# A nanobody against a bacterial RNA-binding protein

Target, a bacterial RNA-binding protein: MNANFLEGTFQLRSDYIPLCDLLKICDIAETGGEAGLLIIDGEVMVDGEVELRKRAKIRAGQVVSGDGFRIHIAPAP

Starting nanobody (numbered sequentially, as is the target): QVQLVETGGGLVQPGGSLRLSCTASGFTISEKTMNWVRQAPGKGLEWLSLIGGRLTAISYADSVKGRFTISRDNAKNTLYLQMNSLQPDDTAVYFCARDNFLARRSGNFGLSHWGQGTQVTVSS

Predicted complex (target, then binder):
Amino acid sequence: MNANFLEGTFQLRSDYIPLCDLLKICDIAETGGEAGLLIIDGEVMVDGEVELRKRAKIRAGQVVSGDGFRIHIAPAP
Amino acid sequence: QVQLVETGGGLVQPGGSLRLSCTASGFTISEKTMNWVRQAPGKGLEWLSLIGGRLTAISYADSVKGRFTISRDNAKNTLYLQMNSLQPDDTAVYFCARDNFLARRSGNFGLSHWGQGTQVTVSS
């Protein structure tokens, strides 16, 4: 196990965050366009299932993952 | 312009310690996932450690876990690698780099924007 694997927790500010915005704010992608490409190409999973919708609403308790990353979603304070 | 400048390399004896620095300009280092990698003479790149931007995450390669510590100073816009218990096998040029998961499709750890590197030599 020697690959750069990013695993951590993202705390929501509200009830949800759109998937593409999550990937950008967590620096999985540098731009919205890059985030969109990862999503459309089927490289992003939500709770273990491929998610193709760029604007999918991501909520507390979900896990967003792909090759090299896993993001645990925590509720807003 | 995005720039990364590594410093702090040098010659150390086995068992010694060094702290590498990576000063960023053109972007805020605390907003990006940052990596340390190294290249030993005649070898390919070896990933060592990452620290997440806004995502709270730190990880290490098995070869350096327990000996190396990644950190950053946001006020100085600087990434660090504290290297303890250095051995001759740690001899390499060390680079810091920004992570880009889209670029991972090309098989280079997905790293974009690299520093020039700093030489670390561990020998008696």

All structures and binding outcomes below were estimated by computation, and none was measured.

## CDR3 and the edge of CDR1

The first mutant had serine in place of Arg105, a binder CDR3 residue that formed salt bridges with target Asp41 and Glu43. Predicted affinity was about the same as for the starting design. The serine found no lasting partner, and a few hydrogen bonds and packing contacts shifted elsewhere. The salt bridges probably contributed little on balance, as is common for charges exposed to water.

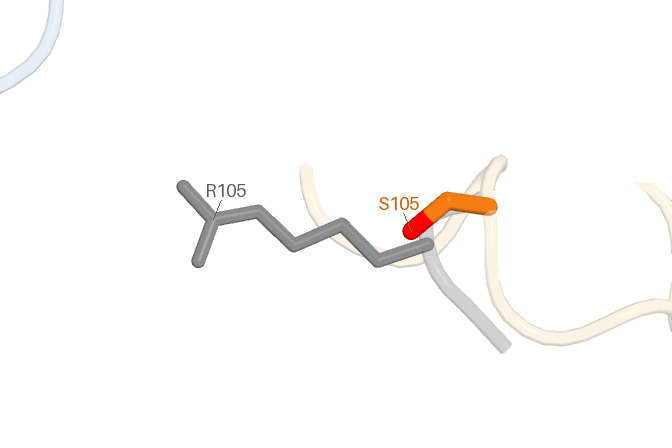
Serine (orange) in place of binder Arg105 (gray), with the old binder laid onto the new pose; target residues, blue in other close-ups, were too distant to draw. Dashes in these pictures mark polar contacts in a single prediction; the text follows the consensus of the predictions, so the two can differ.

Next came tyrosine in place of Phe109, which rested against target Asn4 and hydrogen-bonded to it through its own backbone. This mutant came out level in the prediction. Tyrosine kept both interactions, so the added hydroxyl apparently had nothing to offer.

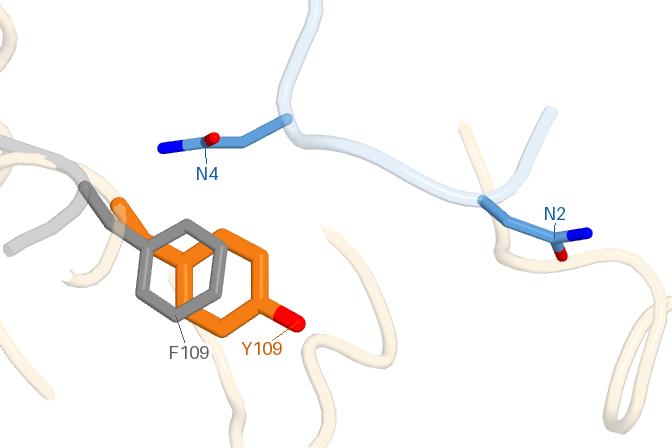
Tyrosine in place of binder Phe109, with target Asn2 and Asn4.

In CDR1, lysine was tried in place of Glu31, which only grazed target Asp27. Predicted affinity hardly moved. Reversing the charge near an aspartate might seem attractive, but the lysine's contact was just as marginal.

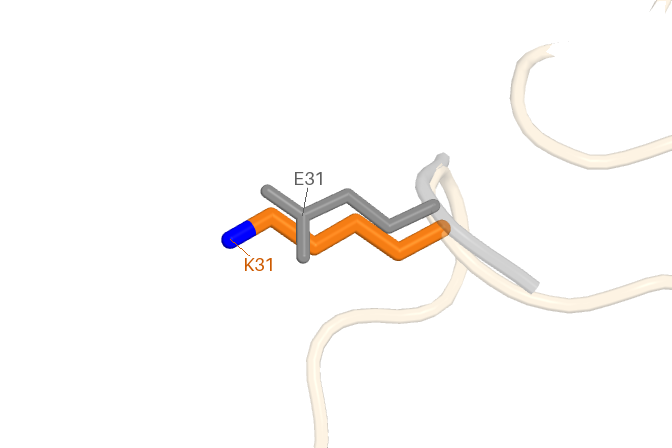
Lysine in place of binder Glu31, with no target residue near enough to draw.

Another mutant carried aspartate in place of Asn108, a CDR3 residue with no persistent target contact. It was an equally good predicted binder. Although a backbone hydrogen bond appeared between binder Thr56 and target Thr9, the aspartate itself stayed unengaged, which likely explains the tolerance.

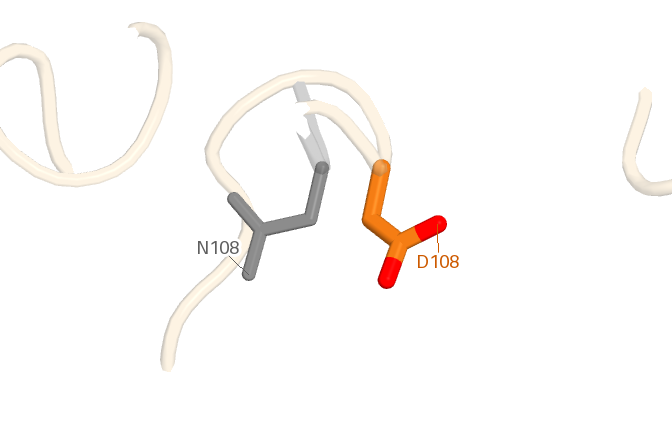
Aspartate in place of binder Asn108, with no target residue in drawing range.

Arginine in place of Glu31 returned to the glancing contact with target Asp27. The prediction was essentially unchanged. Arginine also merely brushed Asp27, while binder Arg104 gained a hydrogen bond to the backbone of target Gly68. Position 31 seemed too peripheral for its charge to matter, and the starting design remained the running best.

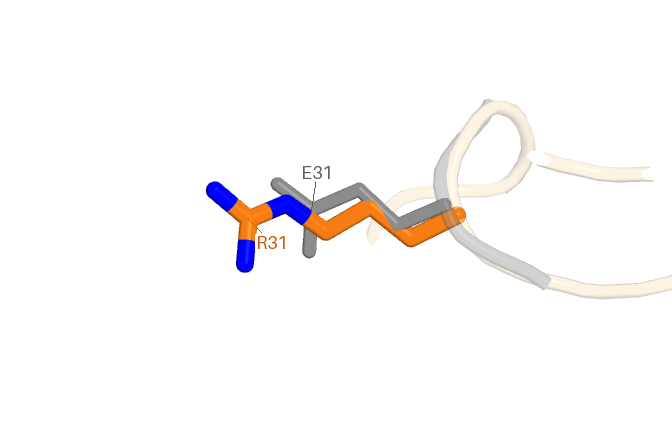
Arginine in place of binder Glu31, with no target residue close enough to show.

## CDR1 and CDR2 around target Leu6 and Asp27

Isoleucine went in place of Gly52, a CDR2 residue in faint contact with target Leu6. Predicted affinity decreased sharply, and the complex could no longer be modelled with confidence. There were thus no reliable new contacts to read. Plausibly, a branched side chain did not fit, or the loop needed a backbone shape that glycine adopts more easily.

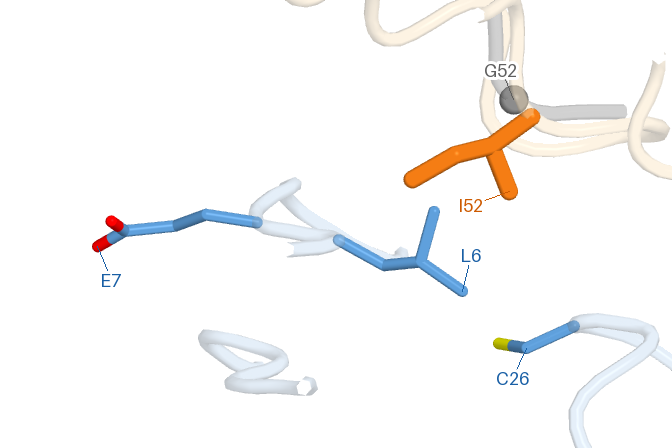
Isoleucine in place of binder Gly52, with target Leu6, Glu7 and Cys26.

The next substitution was tryptophan in place of Lys32, which lay against target Asp27 and formed a salt bridge with it. This mutant came out far behind in the prediction. Tryptophan scarcely reached Asp27, and despite new hydrogen bonds elsewhere, binder Trp47 and Leu50 lost packing against the target's N-terminal segment. Besides removing a complementary charge, the bulky ring may have shifted how the binder sat.

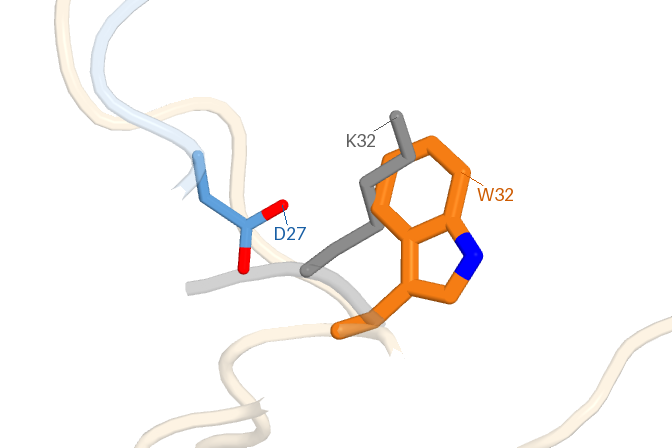
Tryptophan in place of binder Lys32, with target Asp27.

Asparagine was then put in place of Leu55, a CDR2 residue nestled against Leu6, Gly8, Thr9, Phe10 and Ile71 on the target's strands. The mutant was a much poorer predicted binder, and its placement on the target was uncertain. Asparagine is close to leucine in size, so the likely problem was burying a polar amide against a largely hydrophobic surface.

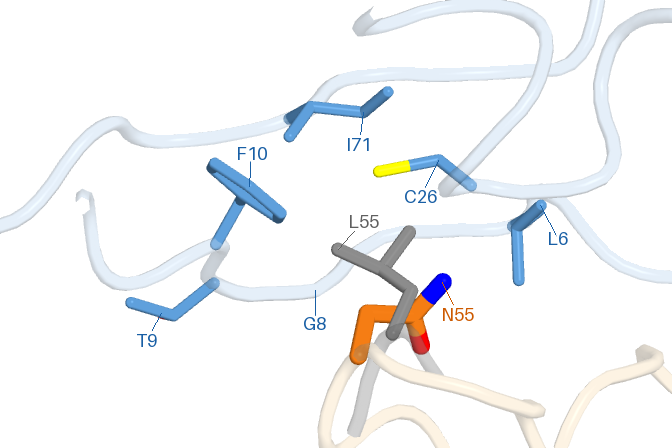
Asparagine in place of binder Leu55, with target Leu6, Gly8, Thr9, Phe10, Cys26 and Ile71.

Isoleucine in place of Leu55 altered the same contact with the target's strands. Predicted affinity increased, and this mutant became the running best. Ile55 kept target Leu6, Gly8 and Ile71, and exchanged Thr9 and Phe10 for Cys26. Its neighbors took up what it left: binder Arg54 packed against Phe10, and binder Thr56 formed a backbone hydrogen bond with Thr9. Branching nearer the backbone probably suited the patch's shape while preserving hydrophobic contact.

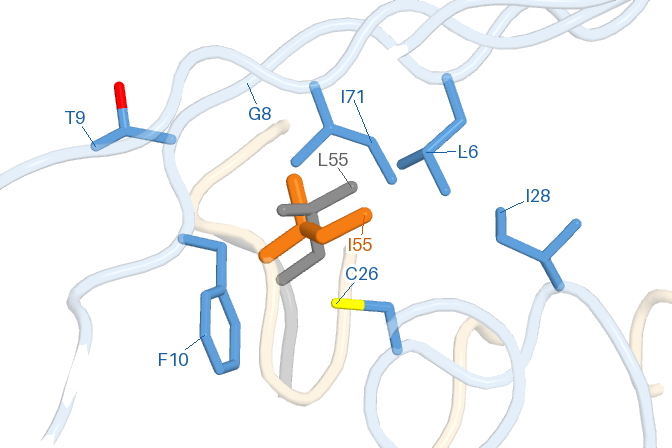
Isoleucine in place of binder Leu55, with target Leu6, Gly8, Thr9, Phe10, Cys26, Ile28 and Ile71.

With Ile55 retained, glycine was tried in place of Ala57, which lightly touched target Leu6, Glu7 and Gly8. The mutant was predicted to bind worse. Glycine made the same light contacts. Elsewhere the binder gained contacts with target Phe5 but lost Arg54's packing against target Phe10 and Arg104's hydrogen bond to target Gly68. The local contacts did not explain the decrease, though glycine may have loosened CDR2.

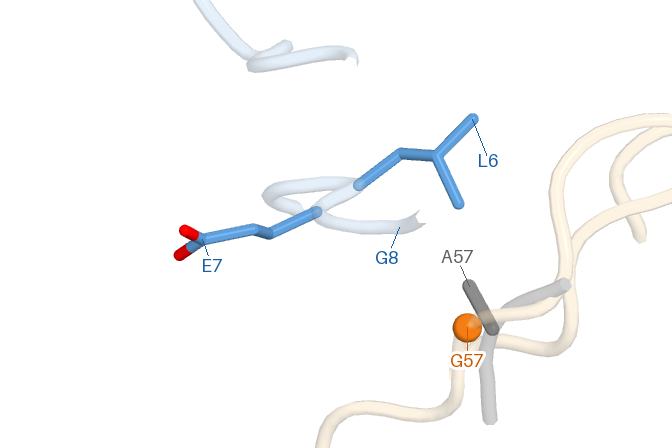
Glycine in place of binder Ala57, with target Leu6, Glu7 and Gly8.

The following mutant had asparagine in place of Thr33, a CDR1 residue that leaned on target Leu6. It came out ahead in the prediction, so Asn33 joined Ile55 in the running best. Asparagine kept the Leu6 contact, hydrogen-bonded to the backbone of target Cys26 and Asp27, and also bonded to Asp27 through its own backbone. Binder Arg98 and Asn100 gained contacts with target Glu30. The longer amide probably reached backbone groups more readily than threonine. Binder Lys32 lost its salt bridge with Asp27, suggesting that tryptophan's earlier penalty involved more than charge.

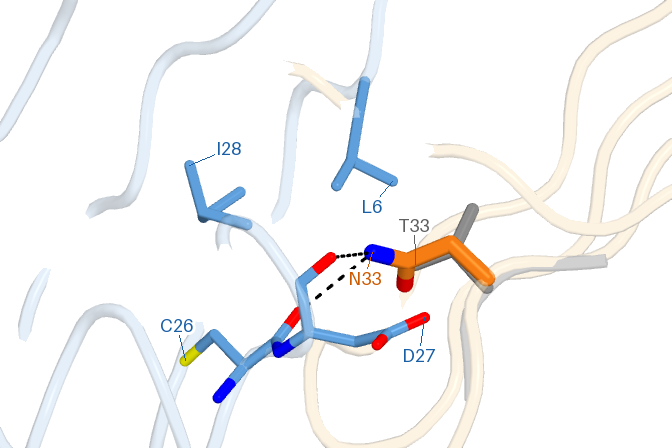
Asparagine in place of binder Thr33, with target Leu6, Cys26, Asp27 and Ile28.

## Along the target's N-terminal segment and first strand

Serine in place of Ala57 revisited the light contact with target Leu6, Glu7 and Gly8. Predicted affinity stayed about level, and alanine was kept. The hydroxyl bonded to the backbone of Glu7, but binder Leu50 lost its packing with Leu6, and binder Thr56 its bond to target Thr9. The gain and losses may have cancelled.

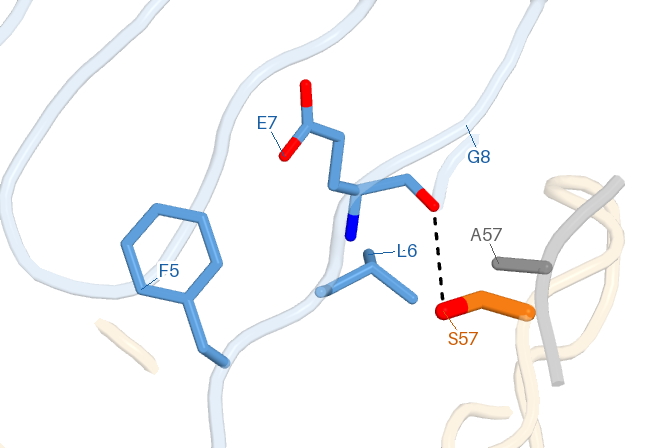
Serine in place of binder Ala57, with target Phe5, Leu6, Glu7 and Gly8.

In CDR3, glutamine went in place of Asp99, which hydrogen-bonded to target Asn4. Predicted affinity was higher, and Gln99 was carried forward with Asn33 and Ile55. Glutamine bonded to the backbone of Asn4, while binder Arg104 stopped packing against that residue. A longer, neutral side chain may have reached the main chain more easily and cost less to remove from water.

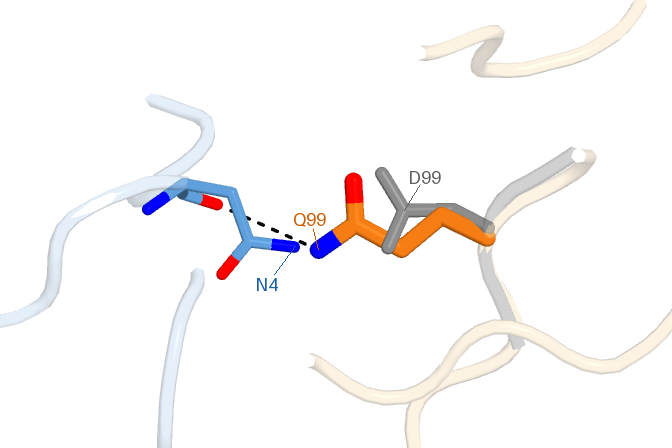
Glutamine in place of binder Asp99, with target Asn4.

Valine was tried in place of Arg54, a CDR2 residue that lay against target Phe10 and Ile25, with its positive charge near target Arg13. The mutant was predicted to bind about as well as the running best and was not kept. Valine preserved the packing without the like charge, but binder Thr56 lost its bond to target Thr9, and binder Gln99 bonded to target Asn4 without reaching its backbone. Any relief of repulsion was perhaps small or offset by these shifts.

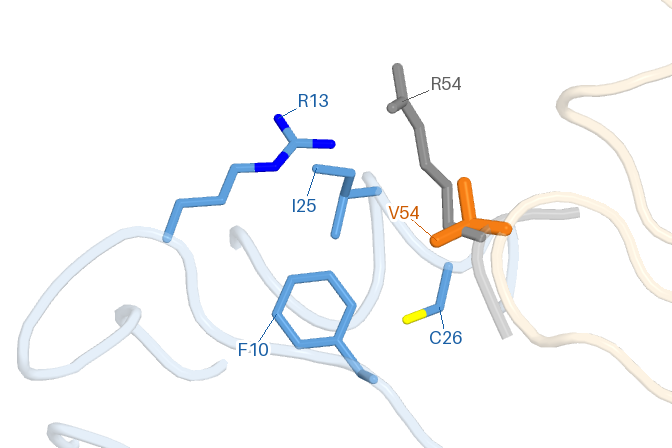
Valine in place of binder Arg54, with target Phe10, Arg13, Ile25 and Cys26.

Phenylalanine in place of Leu50 changed a CDR2 residue that sat against target Asn4 and Leu6. Predicted affinity was much lower. The ring touched the same residues, but binder Asn33 lost its packing with Leu6, and binder Gln99 and Phe109 lost, respectively, a hydrogen bond and packing with Asn4. The larger side chain probably wedged its neighbors away from the target.

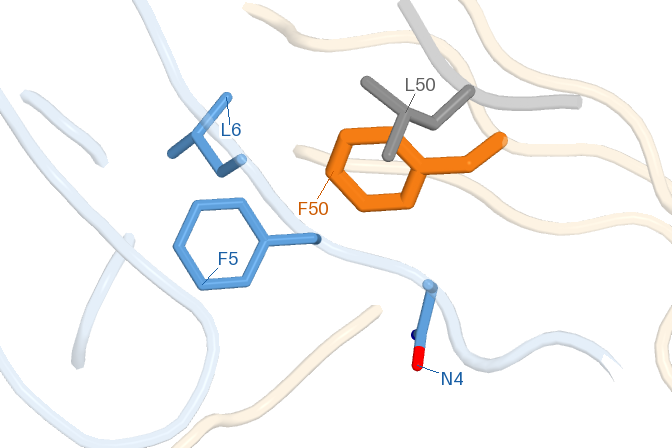
Phenylalanine in place of binder Leu50, with target Asn4, Phe5 and Leu6.

Lysine was put in place of Ala57, which skimmed target Leu6, Glu7 and Gly8. This mutant came out behind in the prediction. Lysine packed against Leu6, and binder Gln99 gained packing with target Asn4, so the contacts did not account for the result. A long, charged side chain may have been costly to confine beside a leucine.

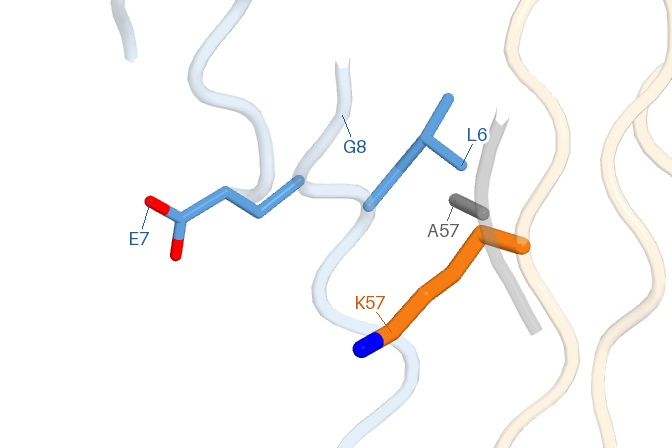
Lysine in place of binder Ala57, with target Leu6, Glu7 and Gly8.

## The whole interface

The best design overall had asparagine in place of Thr33, isoleucine in place of Leu55 and glutamine in place of Asp99. It was predicted to bind far better than the starting nanobody, with a confidently modelled interface.

Final sequence: QVQLVETGGGLVQPGGSLRLSCTASGFTISEKNMNWVRQAPGKGLEWLSLIGGRITAISYADSVKGRFTISRDNAKNTLYLQMNSLQPDDTAVYFCARQNFLARRSGNFGLSHWGQGTQVTVSS

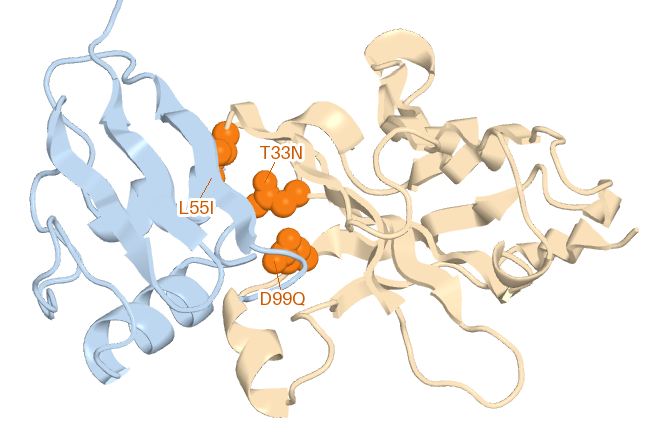
The final complex, with the target pale blue, the binder pale orange and the substituted side chains Asn33, Ile55 and Gln99 as orange spheres.

The predictions favored a hydrophobic center around target Leu6, covered by binder Leu50, Ile55 and Phe101, with isoleucine preferred to leucine at position 55. Beside it, they favored neutral amides that reached the target's backbone: binder Asn33 at Cys26 and Asp27, and binder Gln99 at Asn4. CDR3 also met the target's Glu34, Leu37 and Leu38 through Leu102, and its Asp67 through Arg104, although these binder residues, like Phe101, were never varied.

The predictions also favored keeping the binder's lysine at 32, glycine at 52 and a small residue, alanine or serine, at 57. The substitutions tried at 31, 54, 105, 108 and 109 made little difference. The changes to avoid, by these predictions, were added bulk at 32, 50 or 52, a polar side chain at 55, and glycine or lysine at 57.